Nanobody designs against a Mucilaginibacter sigma24 family protein

The starting design is a 124-residue nanobody (VHH) that sits against helices of its target, a DNA-directed RNA polymerase specialized sigma24 family protein from Mucilaginibacter. All structures and binding effects described here are computed, not measured.

Target sequence: MDRDAFDTIYKSYWLPIYNSAFKRLFDPQKASEITQEAFFQLWLSKEQVNAEDVIIFLLKAVRNEVVMLMKKECIYIINPPRMLFEHLPLPGAN

Starting design: QVQLQESGGGLVQAGGSLRLSCAASGRTFSDYPMGWFRQAPGKEREFVAAVFGSASYAYYADSVKGRFTISRDNAKNTVFLQMNSLKPEDTAVYYCAGRSYGGRFISAEGYDYWGKGTQVTVSS

This is the structural model for those sequences.
Amino acid sequence: MDRDAFDTIYKSYWLPIYNSAFKRLFDPQKASEITQEAFFQLWLSKEQVNAEDVIIFLLKAVRNEVVMLMKKECIYIINPPRMLFEHLPLPGAN
Amino acid sequence: QVQLQESGGGLVQAGGSLRLSCAASGRTFSDYPMGWFRQAPGKEREFVAAVFGSASYAYYADSVKGRFTISRDNAKNTVFLQMNSLKPEDTAVYYCAGRSYGGRFISAEGYDYWGKGTQVTVSS
């Protein structure tokens, strides 16, 4: 994936990916941080990730970061986000 | 392999501005995410700002958003931090850092390459 393709993806999908994180966290600052981290990870892997796999990559990165955050805060045990994950397989949290 | 050298620090009055520079030597760093951290005496090193690629996408700590601007010049292998509306609480040693693996971009452990730091002192 080249630089121009990355710029287009960032501009087009930042908000949808942010909304995915926000729906799980209900915390705008943490959702923003996790979204930006997902795009940093995509940037580091941009030579290996095909354009057709980019959205899957970003959603997996967000899911992993959300799961790790919830483990640290024990929020996942009290309020698991299972309804928001019906269309995406969970990574086997815990 | 990669060496980072900060410059541009100094003493400035509150409300003033400084521009920090970070020159990278060694490998091309155009693909590396780059960041700025700062550490006041007796405190932990804290995230200030990060940018990746020639696309100049940046993210800022809430405490500096709207006042600081990170940018990069890949042709010169240099990252800049423009600091405006400086406050005494911005007083710290500022470190340039480069990321290549692991961790998170807001955490020092997510960066593998560090400069020696440059002192910024803001008097009231």
């Amino acid at each position: 994936m080249d630089r121009d393709a990355f710029d287009t993806i960032y501009k087009s999908y930042w908000l949808p990916i942010y909304n995915s994180a926000f729906k799980r966290l209900f915390d705008p600052q943490k959702a923003s941080e996790i979204t930006q981290e997902a795009f940093f990870q995509l940037w580091l892997s941009k030579e290996q990730v095909n354009a057709e796999d980019v959205i899957i990559f970003l959603l997996k990165a967000v899911r992993n970061e959300v799961v790790m955050l919830m483990k640290k805060e024990c929020i996942y045990i009290i309020n698991p986000p299972r309804m928001l994950f019906e269309h995406l397989p969970l990574p086997g949290a815990n | 392999q990669v060496q980072l050298q900060e410059s541009g620090g100094g003493l400035v009055q509150a409300g003033g501005s400084l521009r920090l520079s970070c020159a990278a030597s060694g490998r091309t760093f155009s693909d590396y995410p780059m960041g700025w951290f700062r550490q006041a005496p007796g405190k932990e090193r804290e995230f200030v700002a990060a940018v990746f690629g020639s696309a100049s996408y940046a993210y800022y700590a809430d405490s500096v958003k709207g006042r600081f601007t990170i940018s990069r010049d890949n042709a010169k292998n240099t990252v800049f931090l423009q600091m405006n509306s400086l406050k005494p609480e911005d007083t710290a040693v500022y470190y340039c850092a480069g990321r290549s693996y692991g961790g998170r971009f807001i955490s020092a452990e997510g960066y593998d390459y560090w400069g020696k730091g440059t002192q910024v002192t803001v008097s009231s």

Numbering is sequential along each chain and follows no antibody scheme. In the binder's CDR1 loop, Asp31 forms a salt bridge with target Lys46, and Pro33 rests on target Phe40. In CDR2, Phe52 nestles against target Phe6, Phe40 and Trp43, Tyr57 hydrogen-bonds to target Asp7 and leans on target Tyr10, and Tyr59 lies along target Ser32, Glu33 and Gln36. In CDR3, Arg99 and Arg104 form salt bridges with target Glu37 and Glu65, respectively, while Phe105 covers target Gln36, Glu37 and Phe40 and hydrogen-bonds through its backbone to that same Glu37.

1. Bearing the Ala58Pro and Arg99His replacements, the binder is predicted to bind the target more strongly. In CDR2, Ala58 only grazes target Gln36, whereas Pro58 makes a backbone hydrogen bond to it. In CDR3, position 99 trades its salt bridge with target Glu37 for packing against target Phe40. The pose shifts, and binder Tyr59 gains a hydrogen bond to the backbone of target Glu33. Proline may steady the loop and histidine may suit an aromatic neighbor, but their effects cannot be separated. This design becomes the incumbent, the base for further replacements.

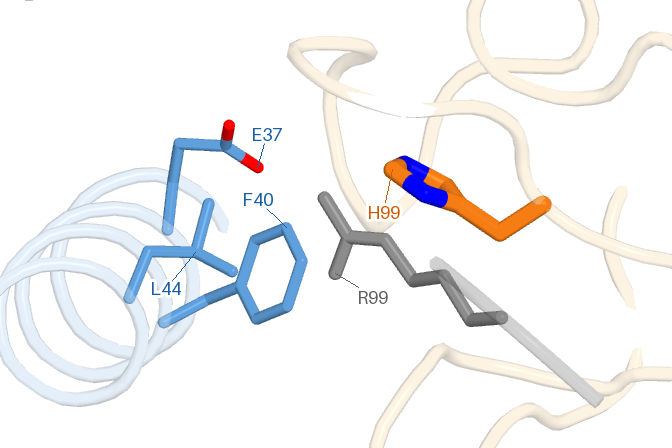
Arg99His near target Glu37, Phe40 and Leu44, with the old side chain gray, the new one orange and target residues blue. Each close-up shows one of several predicted models, with close polar atoms joined by dashes; the text follows the consensus of the predictions, so the two can differ.

2. What is modeled in this case is Phe52Ile with Phe105Pro, and the pair appears to impair binding severely. In the incumbent, both phenylalanines meet target Phe40, and Phe52 also reaches target Phe6 and Trp43. The new design cannot be placed reliably. Smaller side chains probably cover this aromatic patch poorly, and proline could disturb the backbone bond from position 105 to target Glu37. The incumbent stays.

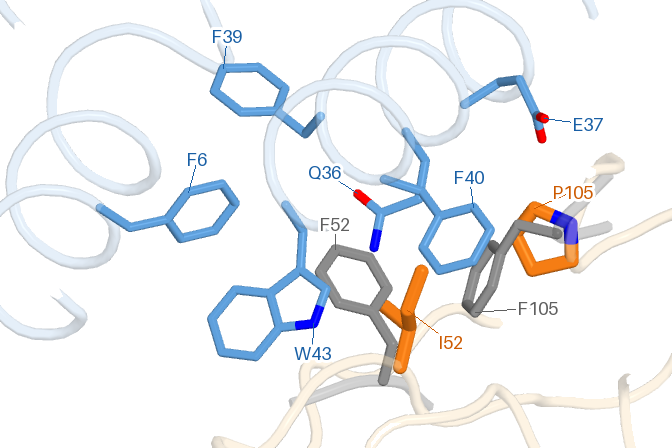
Phe52Ile and Phe105Pro overlaid on the earlier pose, with target Phe6, Glu37, Phe40 and Trp43.

3. For Gly103Ser with Ser107Tyr, both in CDR3, the model expects binding to fall sharply. Gly103 brushes target Phe40, while Ser107 has no lasting target contact. No dependable pose emerges after the change. Position 103 may lack room for a side chain or need glycine's flexibility, though the bulky tyrosine could also be responsible. Neither is kept.

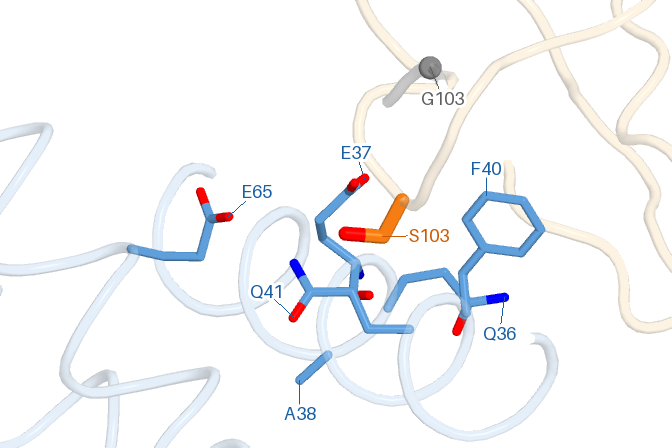
Gly103Ser overlaid on the earlier pose, with target Glu37, Phe40 and Gln41.

4. Bearing Pro58Leu and Ser107Leu, the binder is predicted to bind far less strongly. The incumbent's Pro58 bonds through its backbone to target Gln36, and its Ser107 has no steady partner. The leucines' contacts are unknown because the pose is uncertain. A looser CDR2 or an exposed hydrophobic group on CDR3 could explain the loss. The incumbent stands.

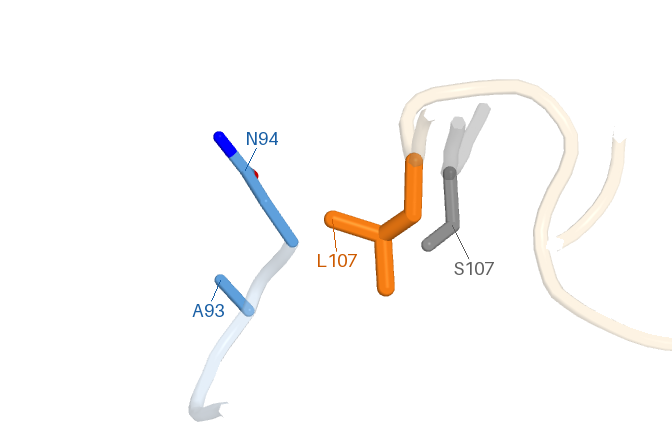
Ser107Leu overlaid on the earlier pose, with target Ala93 and Asn94.

5. The modeled change is Tyr59Thr with Phe105Tyr, and it appears to impair binding. Thr59 touches and hydrogen-bonds to target Gln36 but gives up the ring's contacts with target Ser32 and Glu33. Tyr105 retains the phenylalanine's contacts. Elsewhere, binder Asp31 gains a backbone hydrogen bond to target Trp43, and binder Lys65 bonds to target Gln29. The added polar contacts apparently do not offset the lost ring or the new hydroxyl at 105, and the design is set aside.

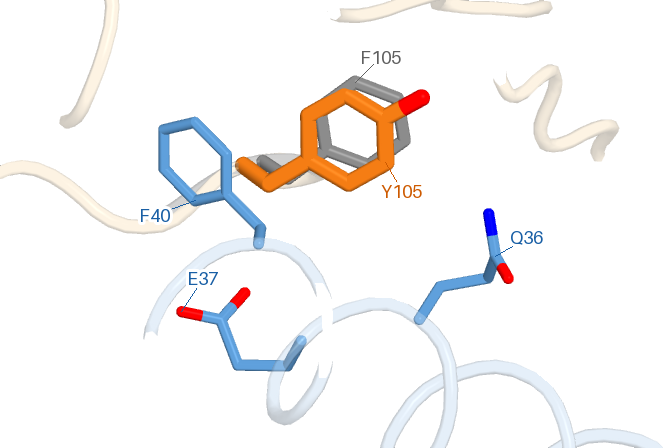
Phe105Tyr with target Gln36, Glu37 and Phe40.

6. For Gly53Arg, the model expects binding to fall steeply. This CDR2 glycine makes a backbone hydrogen bond to target Arg3, and with arginine in its place the binder finds no convincing position. A long, positive side chain plausibly crowds the loop and may also repel target Arg3. Glycine stays.

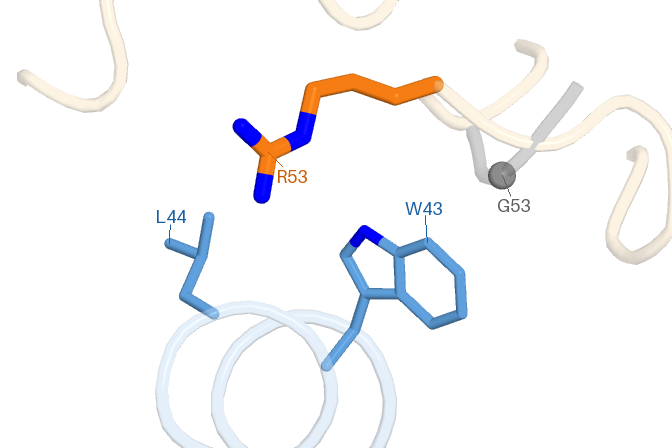
Gly53Arg overlaid on the earlier pose, with target Trp43 and Leu44.

7. Bearing Phe105Tyr alone, the binder is predicted to bind much less strongly. Phe105 lies against target Gln36 and Phe40, with its backbone bonded to target Glu37, whereas the tyrosine design has no reliable pose. Burying a hydroxyl here may be costly. Yet Tyr105 keeps those contacts alongside Thr59 in design 5, so the penalty seems to depend on context. Phenylalanine is retained.

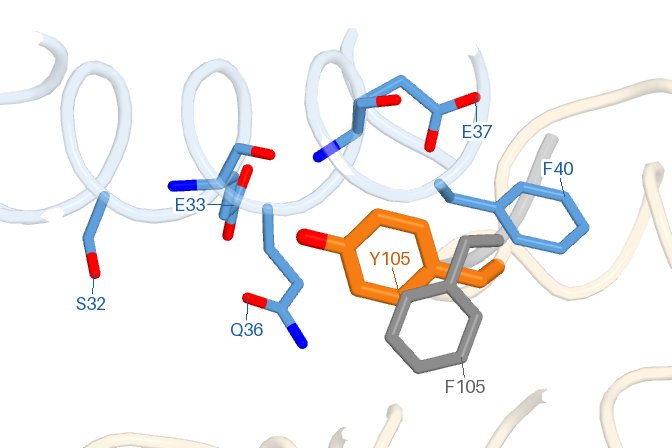
Phe105Tyr overlaid on the earlier pose, with target Gln36, Glu37 and Phe40.

8. What is modeled here is Tyr59Phe, and it appears to enhance binding. The CDR2 ring still lies along target Ser32, Glu33 and Gln36, but the hydrogen bond to the target's Glu33 backbone is gone. The contacts alone do not explain the gain. Perhaps that bond never repays the cost of stripping water from the hydroxyl, and the ring does the useful work. This design becomes the incumbent.

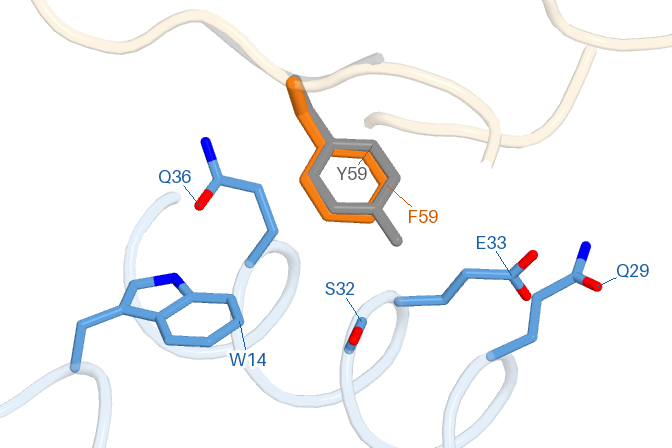
Tyr59Phe with target Trp14, Gln29, Ser32, Glu33 and Gln36.

9. For Ser54Gln with Ala55Glu, both in CDR2, the model expects binding to rise. Ser54 scarcely reaches target Arg3, whereas the longer Gln54 settles against it. Position 55 has no stable target contact before or after. The added packing is a plausible cause, although an indirect effect of the glutamate's charge cannot be excluded. Both replacements pass into the new incumbent.

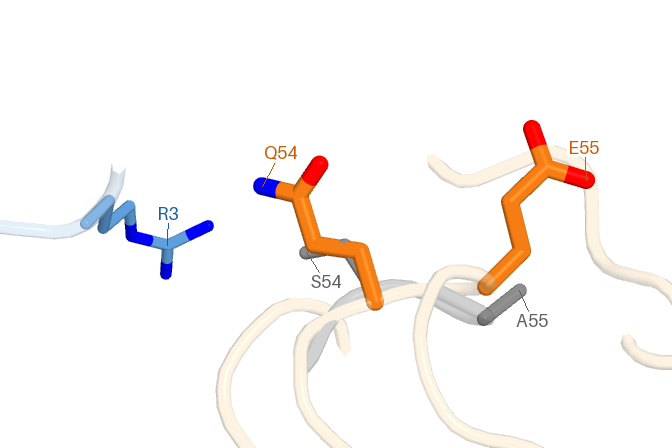
Ser54Gln and Ala55Glu with target Arg3.

10. Bearing Asp31Asn and Ile106Val, the binder is predicted to bind far less strongly. In the incumbent, Asp31 of CDR1 now forms a salt bridge with target Arg3, and Ile106 of CDR3 rests on target Glu33. The new design yields no trustworthy pose. Both changes look conservative, but one removes a charge and the other shortens a packing side chain, and either could matter. Neither is adopted.

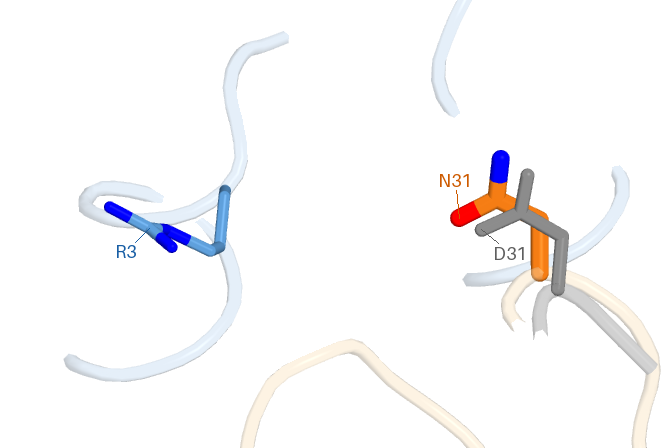
Asp31Asn with target Arg3.

11. Modeled together, Gln54Trp and Arg104His appear to impair binding greatly. Gln54 lies against target Arg3, while Arg104 leans on target Glu37 and pairs with target Glu65. The altered binder cannot be positioned with confidence. Histidine, shorter and mostly neutral, is unlikely to sustain the salt bridge, and tryptophan may crowd CDR2. The incumbent is unchanged.

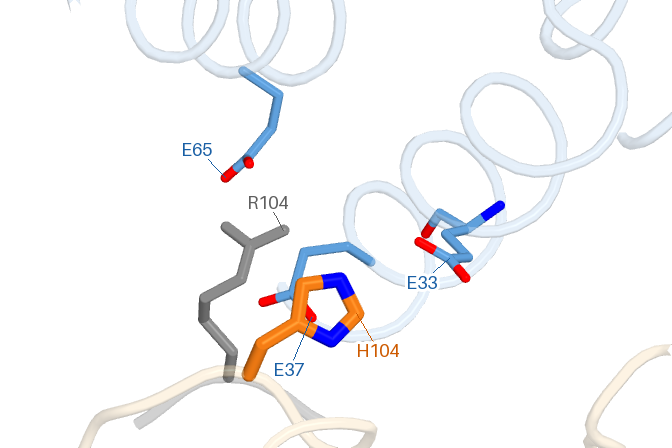
Arg104His overlaid on the earlier pose, with target Glu33, Glu37 and Glu65.

12. For Phe105Val, the model expects a large fall in binding. Valine keeps the backbone bond to target Glu37 and the contact with target Phe40, but loses target Gln36. The pose shifts, binder Phe52 and Tyr57 also lose their hold on that glutamine, and binder Phe59 leaves target Ser32. The CDR3 ring thus seems to help seat CDR2 as well. Phe105 stays.

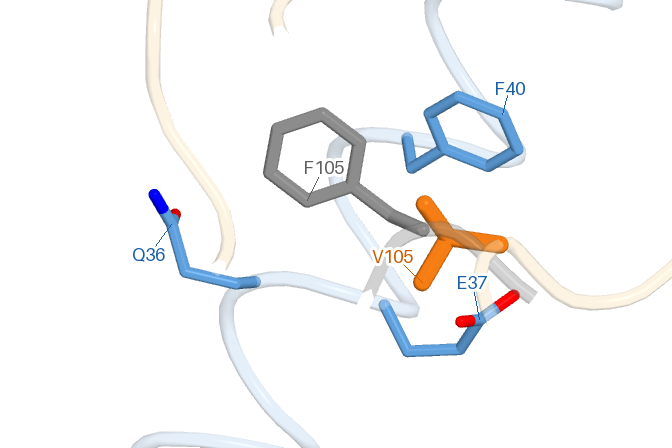
Phe105Val with target Gln36, Glu37 and Phe40.

13. Bearing Phe105Asn and Ile106His, the binder is expected to bind much less strongly. Asn105 holds target Glu37 and Phe40 but not Gln36, and His106 skims target Glu37 where isoleucine rests on target Glu33. Binder Asp31, Pro33 and Gln54 gain contacts with target Trp43, Leu44 and Asp4, respectively. However, binder Phe52 and Tyr57 release target Gln36, and Tyr57 also leaves target Trp43. These polar side chains seem poor substitutes for hydrophobic bulk, and both are dropped.

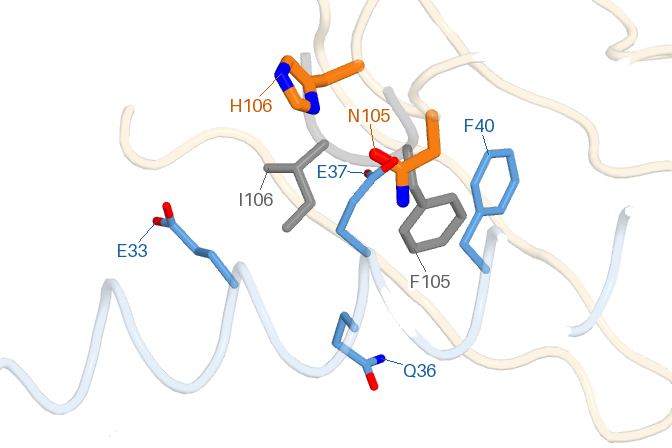
Phe105Asn and Ile106His with target Glu33, Gln36, Glu37 and Phe40.

14. What is modeled in this case is Gly53Trp with Gln54Tyr, and it appears to impair binding severely. Gly53 only brushes target Trp43 in the incumbent, whereas Trp53 spreads over target Arg3, Phe6 and Trp43. Tyr54 loses the glutamine's contact with target Arg3, and binder Phe52 and Tyr57 both lose target Trp43. The new tryptophan may gain its place by displacing rings that fit better. The incumbent stands.

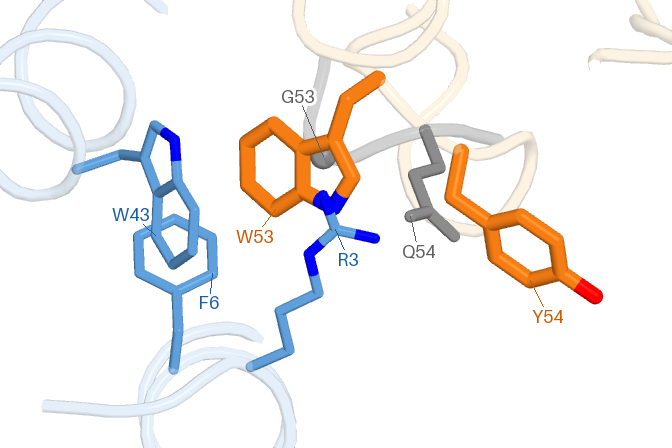
Gly53Trp and Gln54Tyr with target Arg3, Phe6 and Trp43.

15. For Tyr57Phe with Ile106Phe, the model expects binding to fall sharply. Tyr57 sits among target Phe6, Asp7, Tyr10 and Trp43, hydrogen-bonding to the aspartate. The new design adopts a different pose, with Phe57 on target Glu37 and Phe40, while position 106 moves from target Glu33 to target Arg3, Phe6, Asp7 and Trp43. Losing the hydroxyl may remove an orienting bond, or the added ring may compete for the aromatic patch. Neither replacement is kept.

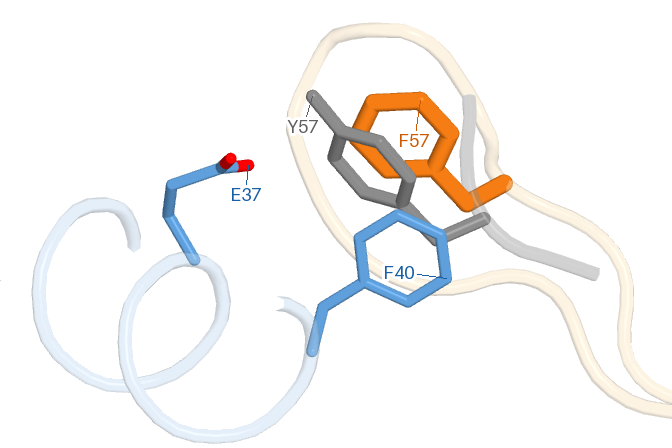
Tyr57Phe with target Glu37 and Phe40, the old binder overlaid on the new pose.

16. Bearing Phe59Tyr and His99Phe, the binder is predicted to bind far less strongly. Phe59 lines target Ser32, Glu33 and Gln36, and His99 meets target Phe40, but their successors have no dependable placement. Design 8 already disfavors Tyr59, yet earlier designs dock with it. That suggests the larger, nonpolar Phe99 adds to the loss, although it is not tested alone. The incumbent stays.

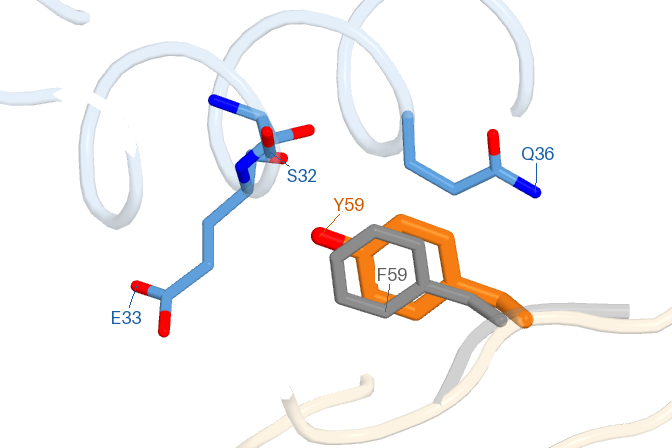
Phe59Tyr overlaid on the earlier pose, with target Ser32, Glu33 and Gln36.

17. The modeled pair is Pro58Thr and Ile106Ala, and it appears to impair binding greatly. Pro58 by now only grazes target Tyr10 and Gln36, and threonine grazes just the latter. Ala106 loses target Glu33 and hardly reaches target Glu37. Binder Phe52 and Tyr57 shed the same contacts as in design 13. Binder Gln54 gains a hydrogen bond to target Asp4, but binder Glu55 presses against the like-charged target Asp7. Lost packing and repulsion may both contribute, and the design is set aside.

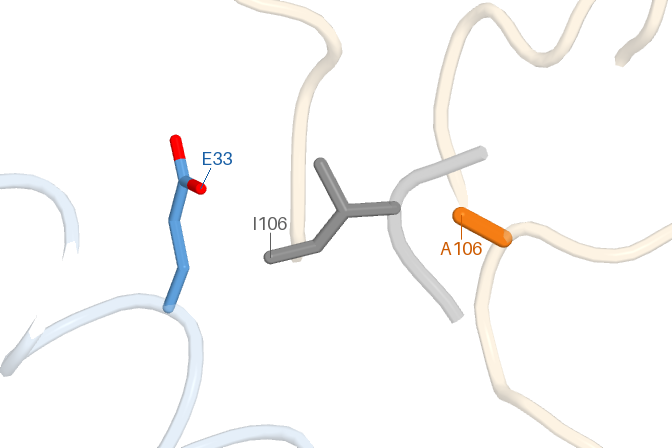
Ile106Ala with target Glu33.

18. For Phe52Met with Phe59Ser, the model expects binding to fall steeply. Phe52 fits among target Phe6, Gln36, Phe39, Phe40 and Trp43, and Phe59 covers target Ser32, Glu33 and Gln36. Without these rings, no reliable pose is found. Flexible methionine and small serine probably cannot reproduce their broad, flat surfaces. Both phenylalanines remain.

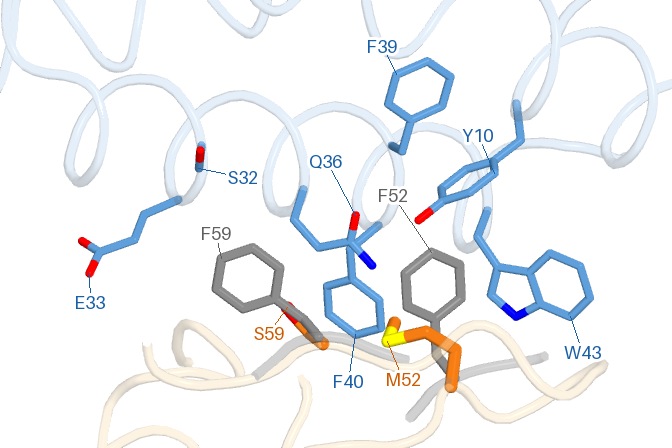
Phe52Met and Phe59Ser overlaid on the earlier pose, with target Glu33, Gln36, Phe39, Phe40 and Trp43.

19. Bearing Gly53Asn and Pro58Ser, the binder is predicted to bind much less strongly. Gly53 lightly touches target Trp43, as Pro58 does target Tyr10 and Gln36, and the new design's pose is unresolved. Such faint contacts do not explain the loss. It may instead reflect CDR2 shape, since glycine permits unusual backbone angles and proline restricts them. The incumbent is retained.

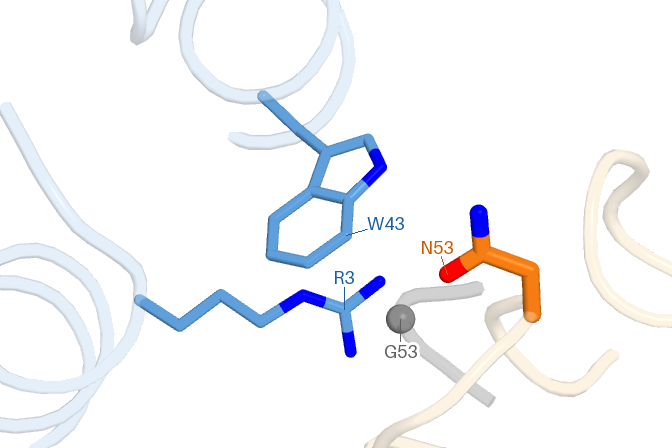
Gly53Asn overlaid on the earlier pose, with target Arg3 and Trp43.

The best overall is design 9, which carries Ser54Gln, Ala55Glu, Ala58Pro, Tyr59Phe and Arg99His. Its predicted binding is far better than that of the starting design, and its interface is modeled with moderate confidence.

Final design: QVQLQESGGGLVQAGGSLRLSCAASGRTFSDYPMGWFRQAPGKEREFVAAVFGQESYPFYADSVKGRFTISRDNAKNTVFLQMNSLKPEDTAVYYCAGHSYGGRFISAEGYDYWGKGTQVTVSS

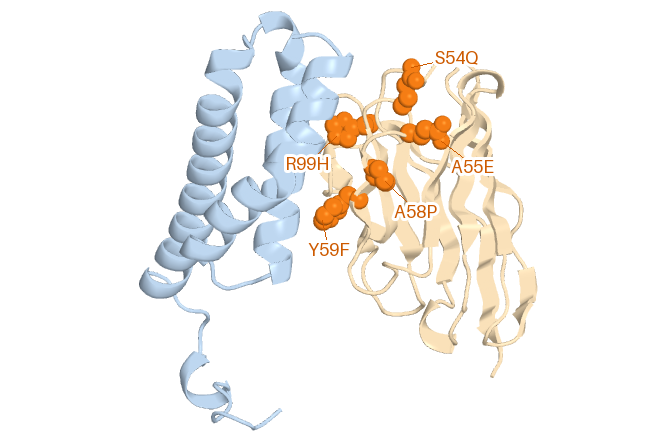
The whole final complex, with the target pale blue, the binder pale orange and side chains that differ from the start as orange spheres.

The predictions favor a binder that brings aromatic rings to the target's helical surface around Phe6, Gln36, Phe40 and Trp43. Binder Phe52, Tyr57 and Phe105 form this core, with Tyr57 also hydrogen-bonding to target Asp7, and binder Phe59 extends it toward target Ser32 and Glu33. Single replacements give the clearest evidence: phenylalanine is preferred to tyrosine at 59, phenylalanine to tyrosine or valine at 105, and glycine to arginine at 53.

Around that core, where the evidence comes from paired replacements, the favored binder has an acidic Asp31 and a long, polar Gln54 at target Arg3, a basic Arg104 at target Glu65, a compact His99 ring at target Phe40, and an aliphatic Ile106 at target Glu33. Its Pro58 probably helps shape CDR2. The predictions argue against adding a side chain at 53, shrinking the core rings, neutralizing the Asp31 and Arg104 salt bridges, or gaining peripheral hydrogen bonds at the expense of packing around target Gln36 and Trp43.